The binder covered a largely hydrophobic patch on a bacterial SCP2 sterol-binding domain-containing protein, where helices bearing methionines and a phenylalanine lie beside a strand with charged side chains and accessible backbone. All structures and outcomes here came from computer prediction, and none from a binding assay.

Target sequence: MSLESVTNTIRERVGDDAGLGATLKFDTGDDGVVFIDGKSTPNRVSNENIDADCTVGVAMSDLEAMLAGDLAPTTAFMSGKLRVEGDMGVAMKLQSLM

Starting binder, a helical miniprotein of 78 residues: SYELLRELAELRREIAGLVREQFGEERAREWARQYEALQKELERDVGEGATPELIQIIKDLIQAAKESIAELKARRNQ

A model of the two together, with the target as the first chain:
């Protein structure tokens, strides 16, 4: 259900170039991973659980809410729903993906 | 704008205090580390040139911080 749908939505948002210039991973724990290769041409999105420049730990339901526009990434961050590891500068680009 | 960053920093410190009170020192340190990393990135980006997009992100973070403070205070009153 959710992982495939979320991954497809993210792929649509990323398009050929999301402007990240880096790799970004959403880690939802047991619900899976969405990995964005923002360095490749074109950018690629997969479910591979590999190291990224920035990893955002987030519950699947919160990620879905952000993609739906029901939860702003800034709100999620300040509410403690996001655990950011690695390059915070990459994480700041989340607003433009949502 | 450095004025917005100062406001955000004040709100972040208030959140850290409320988290310490309700969830303990370890949890508060975890939140503070993450917010300090954010503040550092924002200060760097403002120094390179504050775009309208960056200013809006900082304003959104300020509003989110105010909402988090209200939520944490409401939790104290339950």
């Amino acid at each position: 259900m959710s992982l495939e749908s979320v991954t497809n939505t993210i792929r649509e948002r990323v398009g050929d170039d999301a402007g990240l210039g880096a790799t970004l991973k959403f880690d939802t724990g047991d619900d899976g991973v969405v990995f964005i290769d923002g360095k490749s041409t074109p950018n690629r999105v997969s479910n591979e659980n590999i190291d990224a420049d920035c990893t955002v730990g987030v519950a699947m339901s919160d990620l879905e809410a952000m993609l739906a526009g029901d939860l702003a990434p800034t709100t999620a961050f300040m509410s403690g729903k996001l655990r950011v590891e690695g390059d915070m500068g990459v994480a700041m680009k989340l607003q433009s993906l949502m | 704008s450095y004025e917005l960053l100062r406001e955000l920093a004040e709100l972040r410190r208030e959140i850290a205090g409320l988290v310490r009170e309700q969830f303990g020192e370890e949890r508060a340190r975890e939140w503070a580390r993450q917010y300090e990393a954010l503040q550092k990135e924002l200060e760097r980006d403002v120094g390179e040139g504050a775009t309208p997009e960056l200013i809006q992100i900082i304003k959104d973070l300020i509003q989110a911080a105010k909402e988090s403070i209200a939520e944490l205070k409401a939790r104290r009153n339950q």

In the starting model, binder helix 2 lay across target F77, M78, M88 and M92 and reached the strand around R83 and V84. Binder helix 3 covered target T74, T75 and M78. Each step below was made on, and compared with, the best design up to that point, which I call the baseline.

## Step 1: L38F

Binder L38, on helix 2, nestled against target F77, M88 and M92. With L38F engineered in, the target was predicted to find the binder a looser partner. The variant could not be placed with confidence, so its contacts were uncertain. Phenylalanine is hydrophobic too, which suggests that the trouble was fitting a larger, rigid ring into the space. L38 stayed.

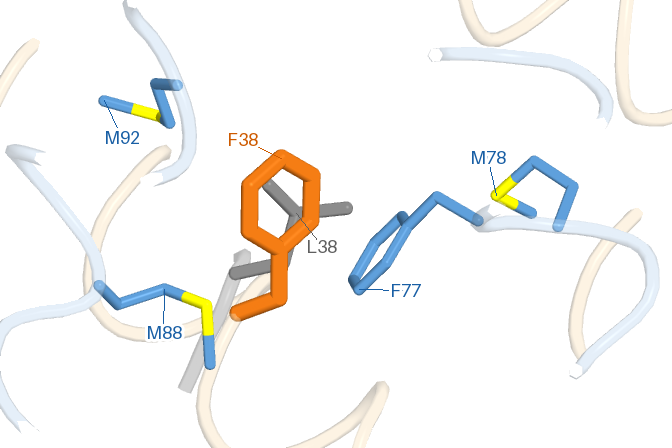
L38F with target F77, M78, M88 and M92, showing the old side chain in gray, the new one in orange and the target residues in blue. In every panel, a dashed line is a polar contact in that particular model; a bond that most other predictions lack is treated as absent in the text.

## Step 2: A65M

Binder A65, on helix 3, only grazed target M78. When A65M was introduced, what came out was far looser predicted binding, with no reliable docked arrangement. A small residue with little contact can look like an invitation to grow, but there was probably no room here for a long side chain. The baseline kept its alanine.

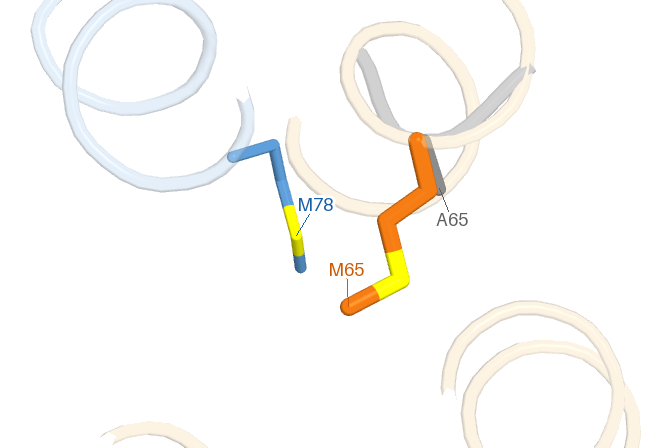
A65M near target M78, with the variant laid onto the earlier design's pose.

## Step 3: Q34P

On helix 2, binder Q34 rested against target F77 and hydrogen-bonded to the backbone of L82 and V84. Engineered into the baseline, Q34P greatly loosened modelled binding and was dropped. No trustworthy pose emerged. Proline cannot make glutamine's side-chain hydrogen bonds, and it also tends to disrupt a helix, so either effect could have contributed.

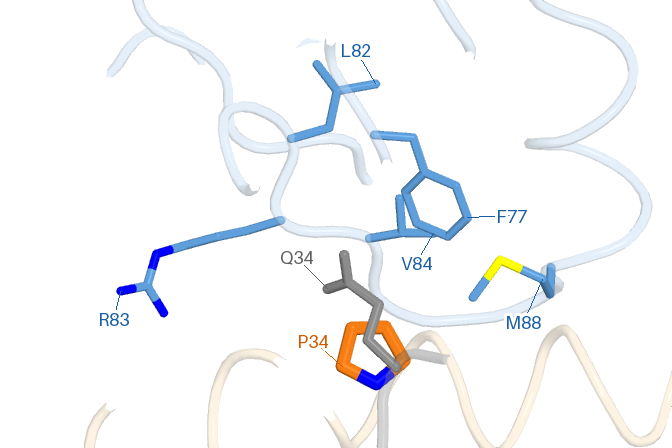
Q34P with target F77, L82, R83, V84 and M88.

## Step 4: L61K

Binder L61, on helix 3, pressed against target T74 and M78. Set against the baseline, the L61K variant was predicted to be a far weaker binder, and its position on the target was uncertain. Lysine has a greasy stem, but its charged tip is costly to take out of water, a likely problem in this spot. L61 was retained.

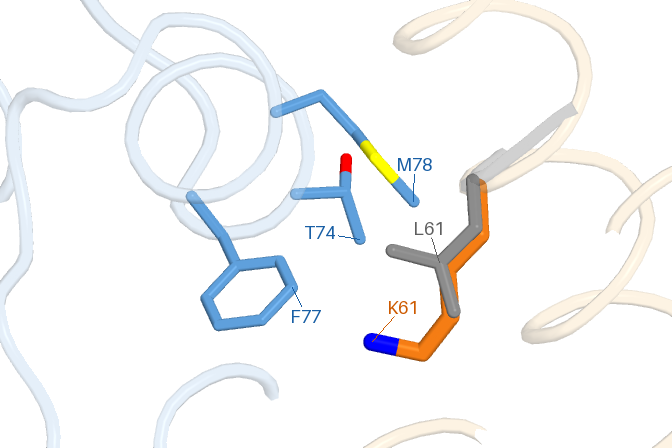
L61K with target T74, F77 and M78, with the variant overlaid on the earlier design's pose.

## Step 5: E41K

Binder E41, on helix 2, lay against target M88, G89 and M92, with its negative charge near that of D87. With E41K built in, the target was predicted to find the binder much the same partner. The lysine touched target G89 and M92 but no longer M88. Relief of the repulsion may have been offset by lost packing, or the charge may simply have mattered little. The baseline kept E41.

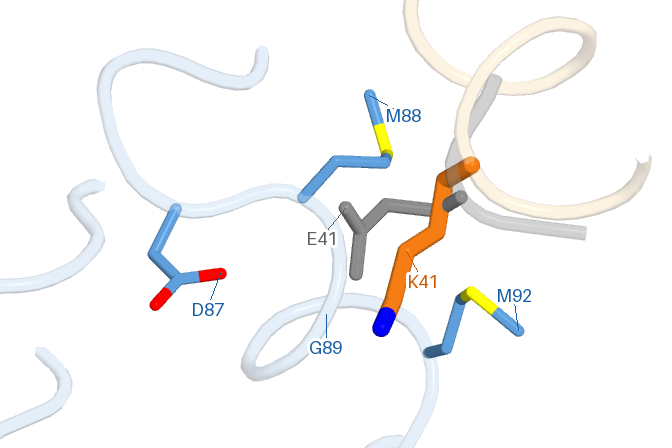
E41K with target D87, M88, G89 and M92.

## Step 6: A65I

This mutation returned to binder A65 and its glancing contact with target M78. Introducing A65I gave looser predicted binding and no dependable pose, so alanine stayed. The loss was smaller than with methionine, but both a branched and an unbranched replacement had now fared poorly. Limited space is the simplest reading of the pair.

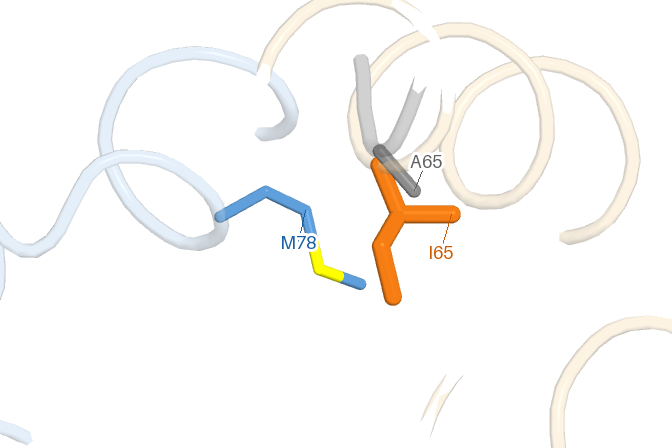
A65I beside target M78.

## Step 7: I57L

Binder I57, on helix 3, just brushed target T74. Built into the baseline, I57L tightened predicted binding and was carried forward. The leucine still touched target T74 lightly and now also reached the edge of M92. Such faint contacts explain little alone. Leucine branches farther from the backbone and suits a helix better than isoleucine does, so both reach and helix stability may have helped.

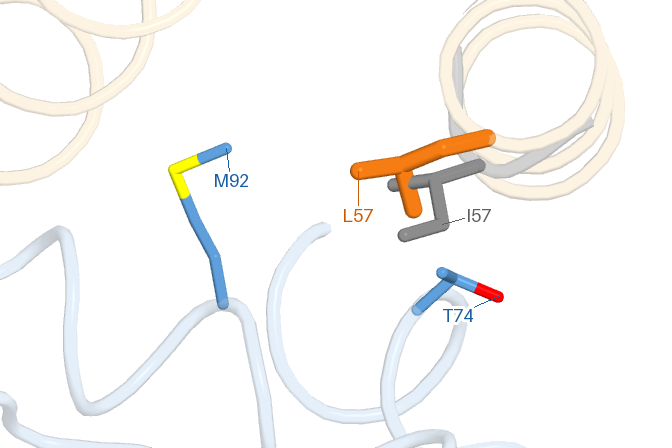
I57L with target T74 and M92.

## Step 8: L61Q

In the new baseline, binder L61 still sat against target T74 and M78. By comparison, the L61Q variant was computed to be a much weaker binder, with no convincing placement on the target, and it was discarded. Glutamine is neutral and close to leucine in size. Together with the lysine result, that suggests the position needed a hydrophobic side chain, and that avoiding a charge was not enough.

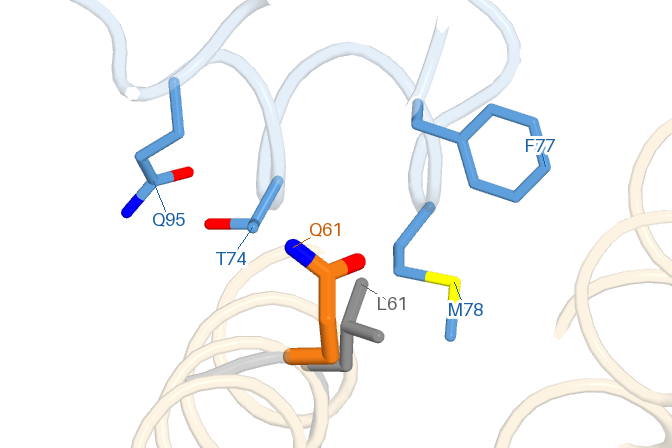
L61Q with target T74, F77, M78 and Q95, with the variant superposed on the earlier design's pose.

## Step 9: Y35T

Binder Y35, on helix 2, leaned on target M78 in this baseline. With Y35T engineered in, the target was predicted to find the binder a far tighter partner. The threonine packed against target F77 instead. My inference is that the bulky tyrosine ring had crowded the interface, and that a compact side chain let the helix settle more comfortably. Touching the target does not guarantee that a residue is helping. Y35T joined I57L in the baseline.

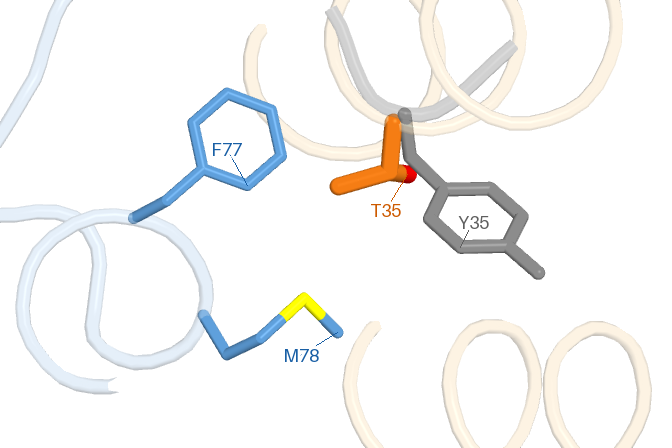
Y35T with target F77 and M78.

## Step 10: L57V

Binder L57 made only light contact with target T74 and M92. Introducing L57V produced far looser modelled binding, so leucine stayed. The valine still skimmed target T74 but fell short of M92. Like the original isoleucine, valine branches right beside the backbone, which fits the idea that leucine's shape and helix preference mattered. The small change in contacts does not by itself account for so large a loss.

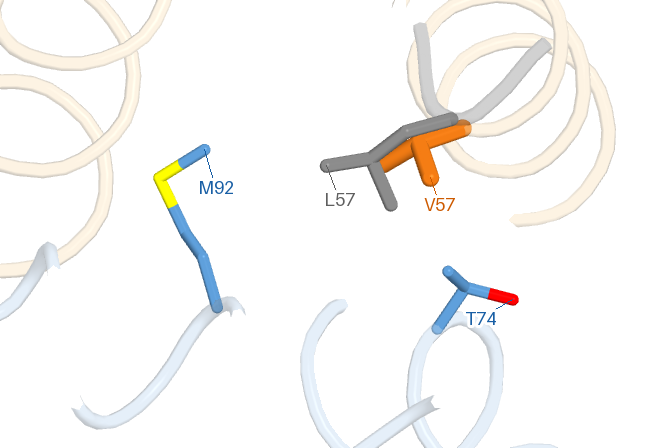
L57V with target T74 and M92.

## Step 11: S68Y

Binder S68, on helix 3, hydrogen-bonded to the backbone of target M78. Engineered into the baseline, S68Y tightened computed binding and was kept, alongside I57L and Y35T.

The tyrosine gave up that hydrogen bond and lay against target M78 and S79. Elsewhere, binder I15 on helix 1 and A65 now packed against target M78, and binder W31 gained a hydrogen bond to its backbone. The benefit probably came from enclosing this methionine more fully while its backbone still had a polar partner.

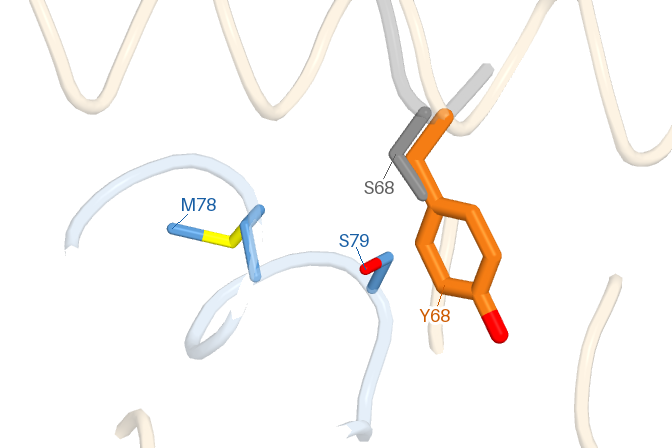
S68Y with target M78 and S79.

## Step 12: Q34Y

Binder Q34 still contacted target F77 and bonded to the backbone of L82 and V84. Set against the baseline, the Q34Y variant was a far weaker binder in the prediction, and it was not kept.

The tyrosine packed against target F77 and hydrogen-bonded to that residue's backbone, but the bonds to L82 and V84 were gone. Binder I15 and W31 also lost their packing on target M78, and separating binder E30 from the like charge of target E85 evidently did not compensate. Proline and tyrosine both removed the glutamine amide, which points to its grip on the target backbone as an anchor.

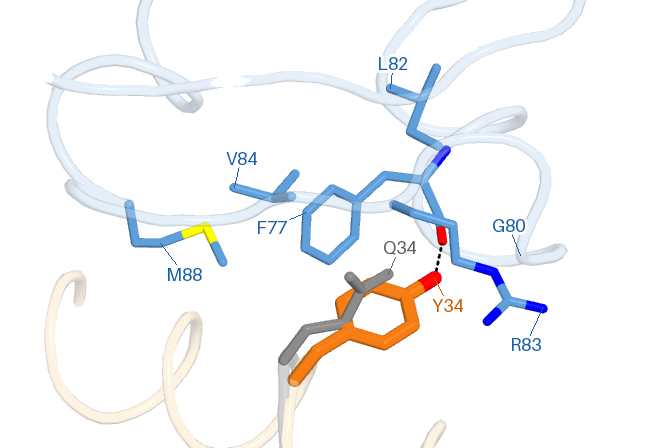
Q34Y with target F77, G80, L82, R83, V84 and M88.

## Step 13: R33M

Binder R33, on helix 2, formed a salt bridge with target E85. With R33M in place, the target was expected to find the binder an essentially unchanged partner. The methionine made no lasting contact with the target, and the unfavorable approach of binder E30 to target E85 also disappeared. Those changes may have cancelled, or the bridge may have been worth little, as is common for ion pairs exposed to water. R33 stayed.

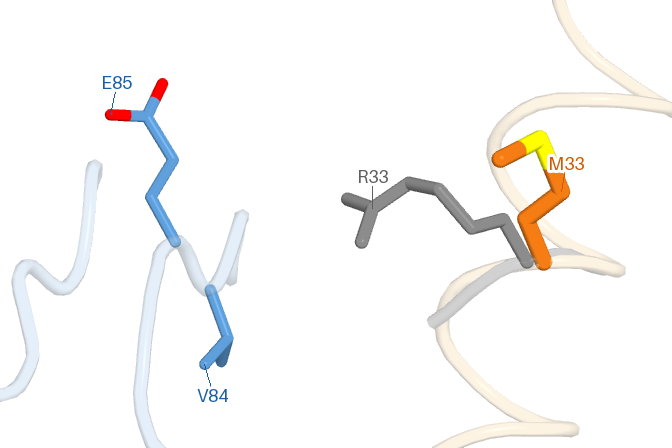
R33M with target V84 and E85.

## Step 14: L61T

Binder L61 remained packed against target T74 and M78. When L61T was introduced, predicted binding became far looser, and the baseline kept leucine.

The threonine hydrogen-bonded to target T74 and still touched M78, but the surrounding contacts shifted. Binder L8 and R12 met target M78, and binder Q34 met target M88. Meanwhile, target M78 lost its packing with binder I15 and its backbone bond to binder W31, and the bridge from binder R33 to target E85 broke. As with lysine and glutamine, a more polar residue seemed unable to replace leucine's hydrophobic bulk, even with a new hydrogen bond.

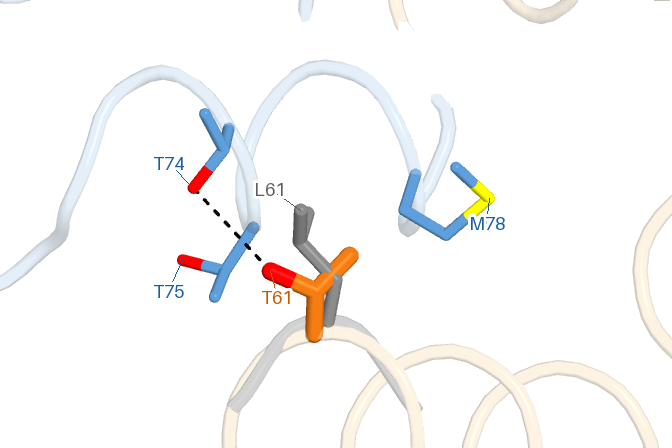
L61T with target T74, T75 and M78, with the old binder laid onto the new pose.

## Step 15: Q39F

Binder Q39, on helix 2, had no consistent contact with the target. Built into the baseline, Q39F left predicted binding about where it was. The phenylalanine did not engage the target either, the likely reason it added nothing. Binder I15 and A65 lost their packing on target M78, and binder Q34 lost its bond to target L82, so those particular contacts were apparently dispensable here. The mutation was not carried forward.

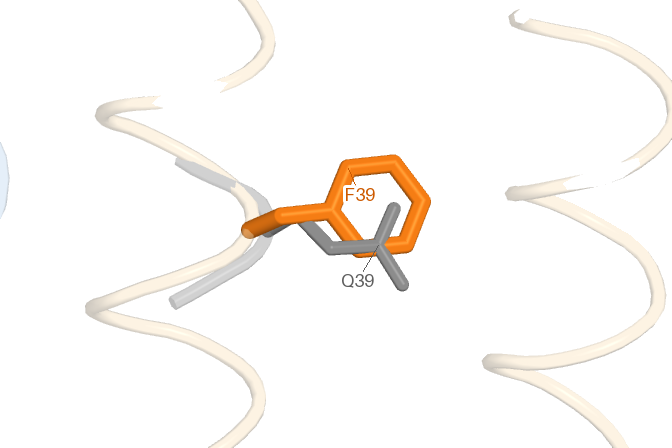
Q39F on the binder, with no target residue near enough to be drawn.

## Step 16: A64V

Binder A64, on helix 3, sat against target M78. Compared with the baseline, the A64V variant was predicted to be a weaker binder, so alanine stayed. The valine touched target T74 and T75 as well as M78, but binder D60 lost its packing on target T74, as did binder E41 on target M88. The added bulk may have acted as a wedge, gaining local contact at the expense of the wider fit.

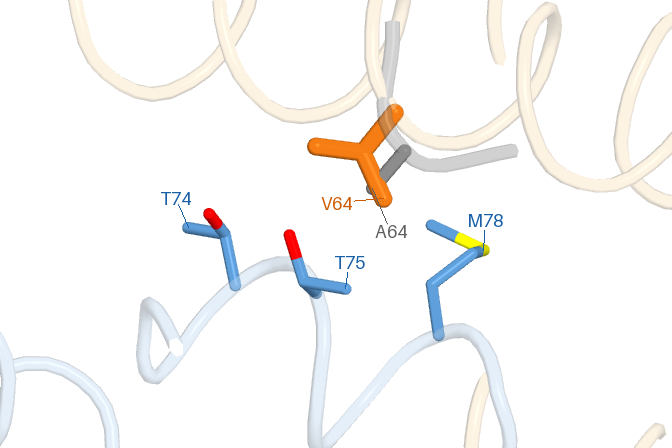
A64V with target T74, T75 and M78.

## Step 17: E41K

In the current baseline, binder E41 lay against target M88 and M92 and was still close to D87. With E41K engineered into this background, the target was predicted to find the binder an equivalent partner, and E41 stayed. The lysine kept the contacts with both methionines and removed the like-charge pairing. With packing preserved and still no gain, charge at this position probably counted for little.

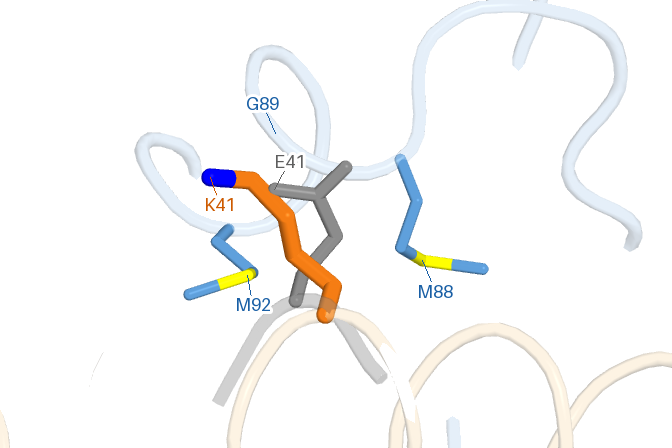
E41K with target M88, G89 and M92.

## What the target wants

The best design carried Y35T/I57L/S68Y. It had a confidently modelled interface and was predicted to bind far better than the start.

Final binder: SYELLRELAELRREIAGLVREQFGEERAREWARQTEALQKELERDVGEGATPELIQLIKDLIQAAKEYIAELKARRNQ

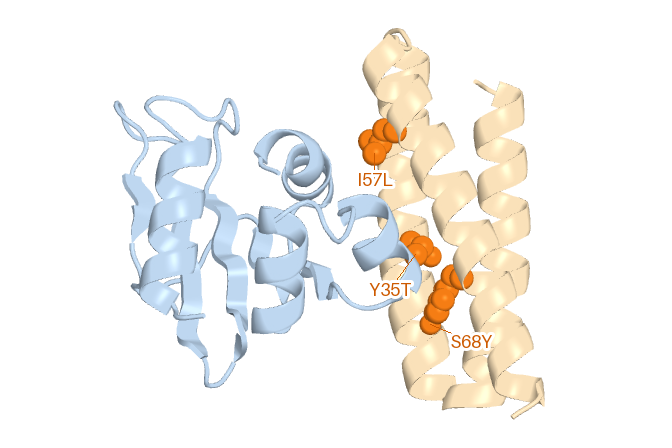
The final complex, with the target in pale blue, the binder in pale orange and the Y35T/I57L/S68Y side chains as orange spheres.

The predictions favored a close hydrophobic fit around target F77, M78, M88 and M92. On the binder, that meant leucine at 38 and 61, with another at 57 on the fringe of the contact. Target M78 was best surrounded by binder I15, W31, L61, the alanines at 64 and 65, and a tyrosine at 68. A compact threonine at binder position 35 suited target F77, while glutamine at 34 supplied the polar link to the target backbone.

The changes to avoid on the binder were polar or charged residues at 61, valine or isoleucine at 57, proline or tyrosine at 34, aromatic rings at 35 and 38, and extra bulk at 64 or 65. Altering the charge at 33 or 41, or adding a ring at 39, made little predicted difference. Overall, the models favored matching each side chain to the available space, with the binder's Q34 anchor left in place.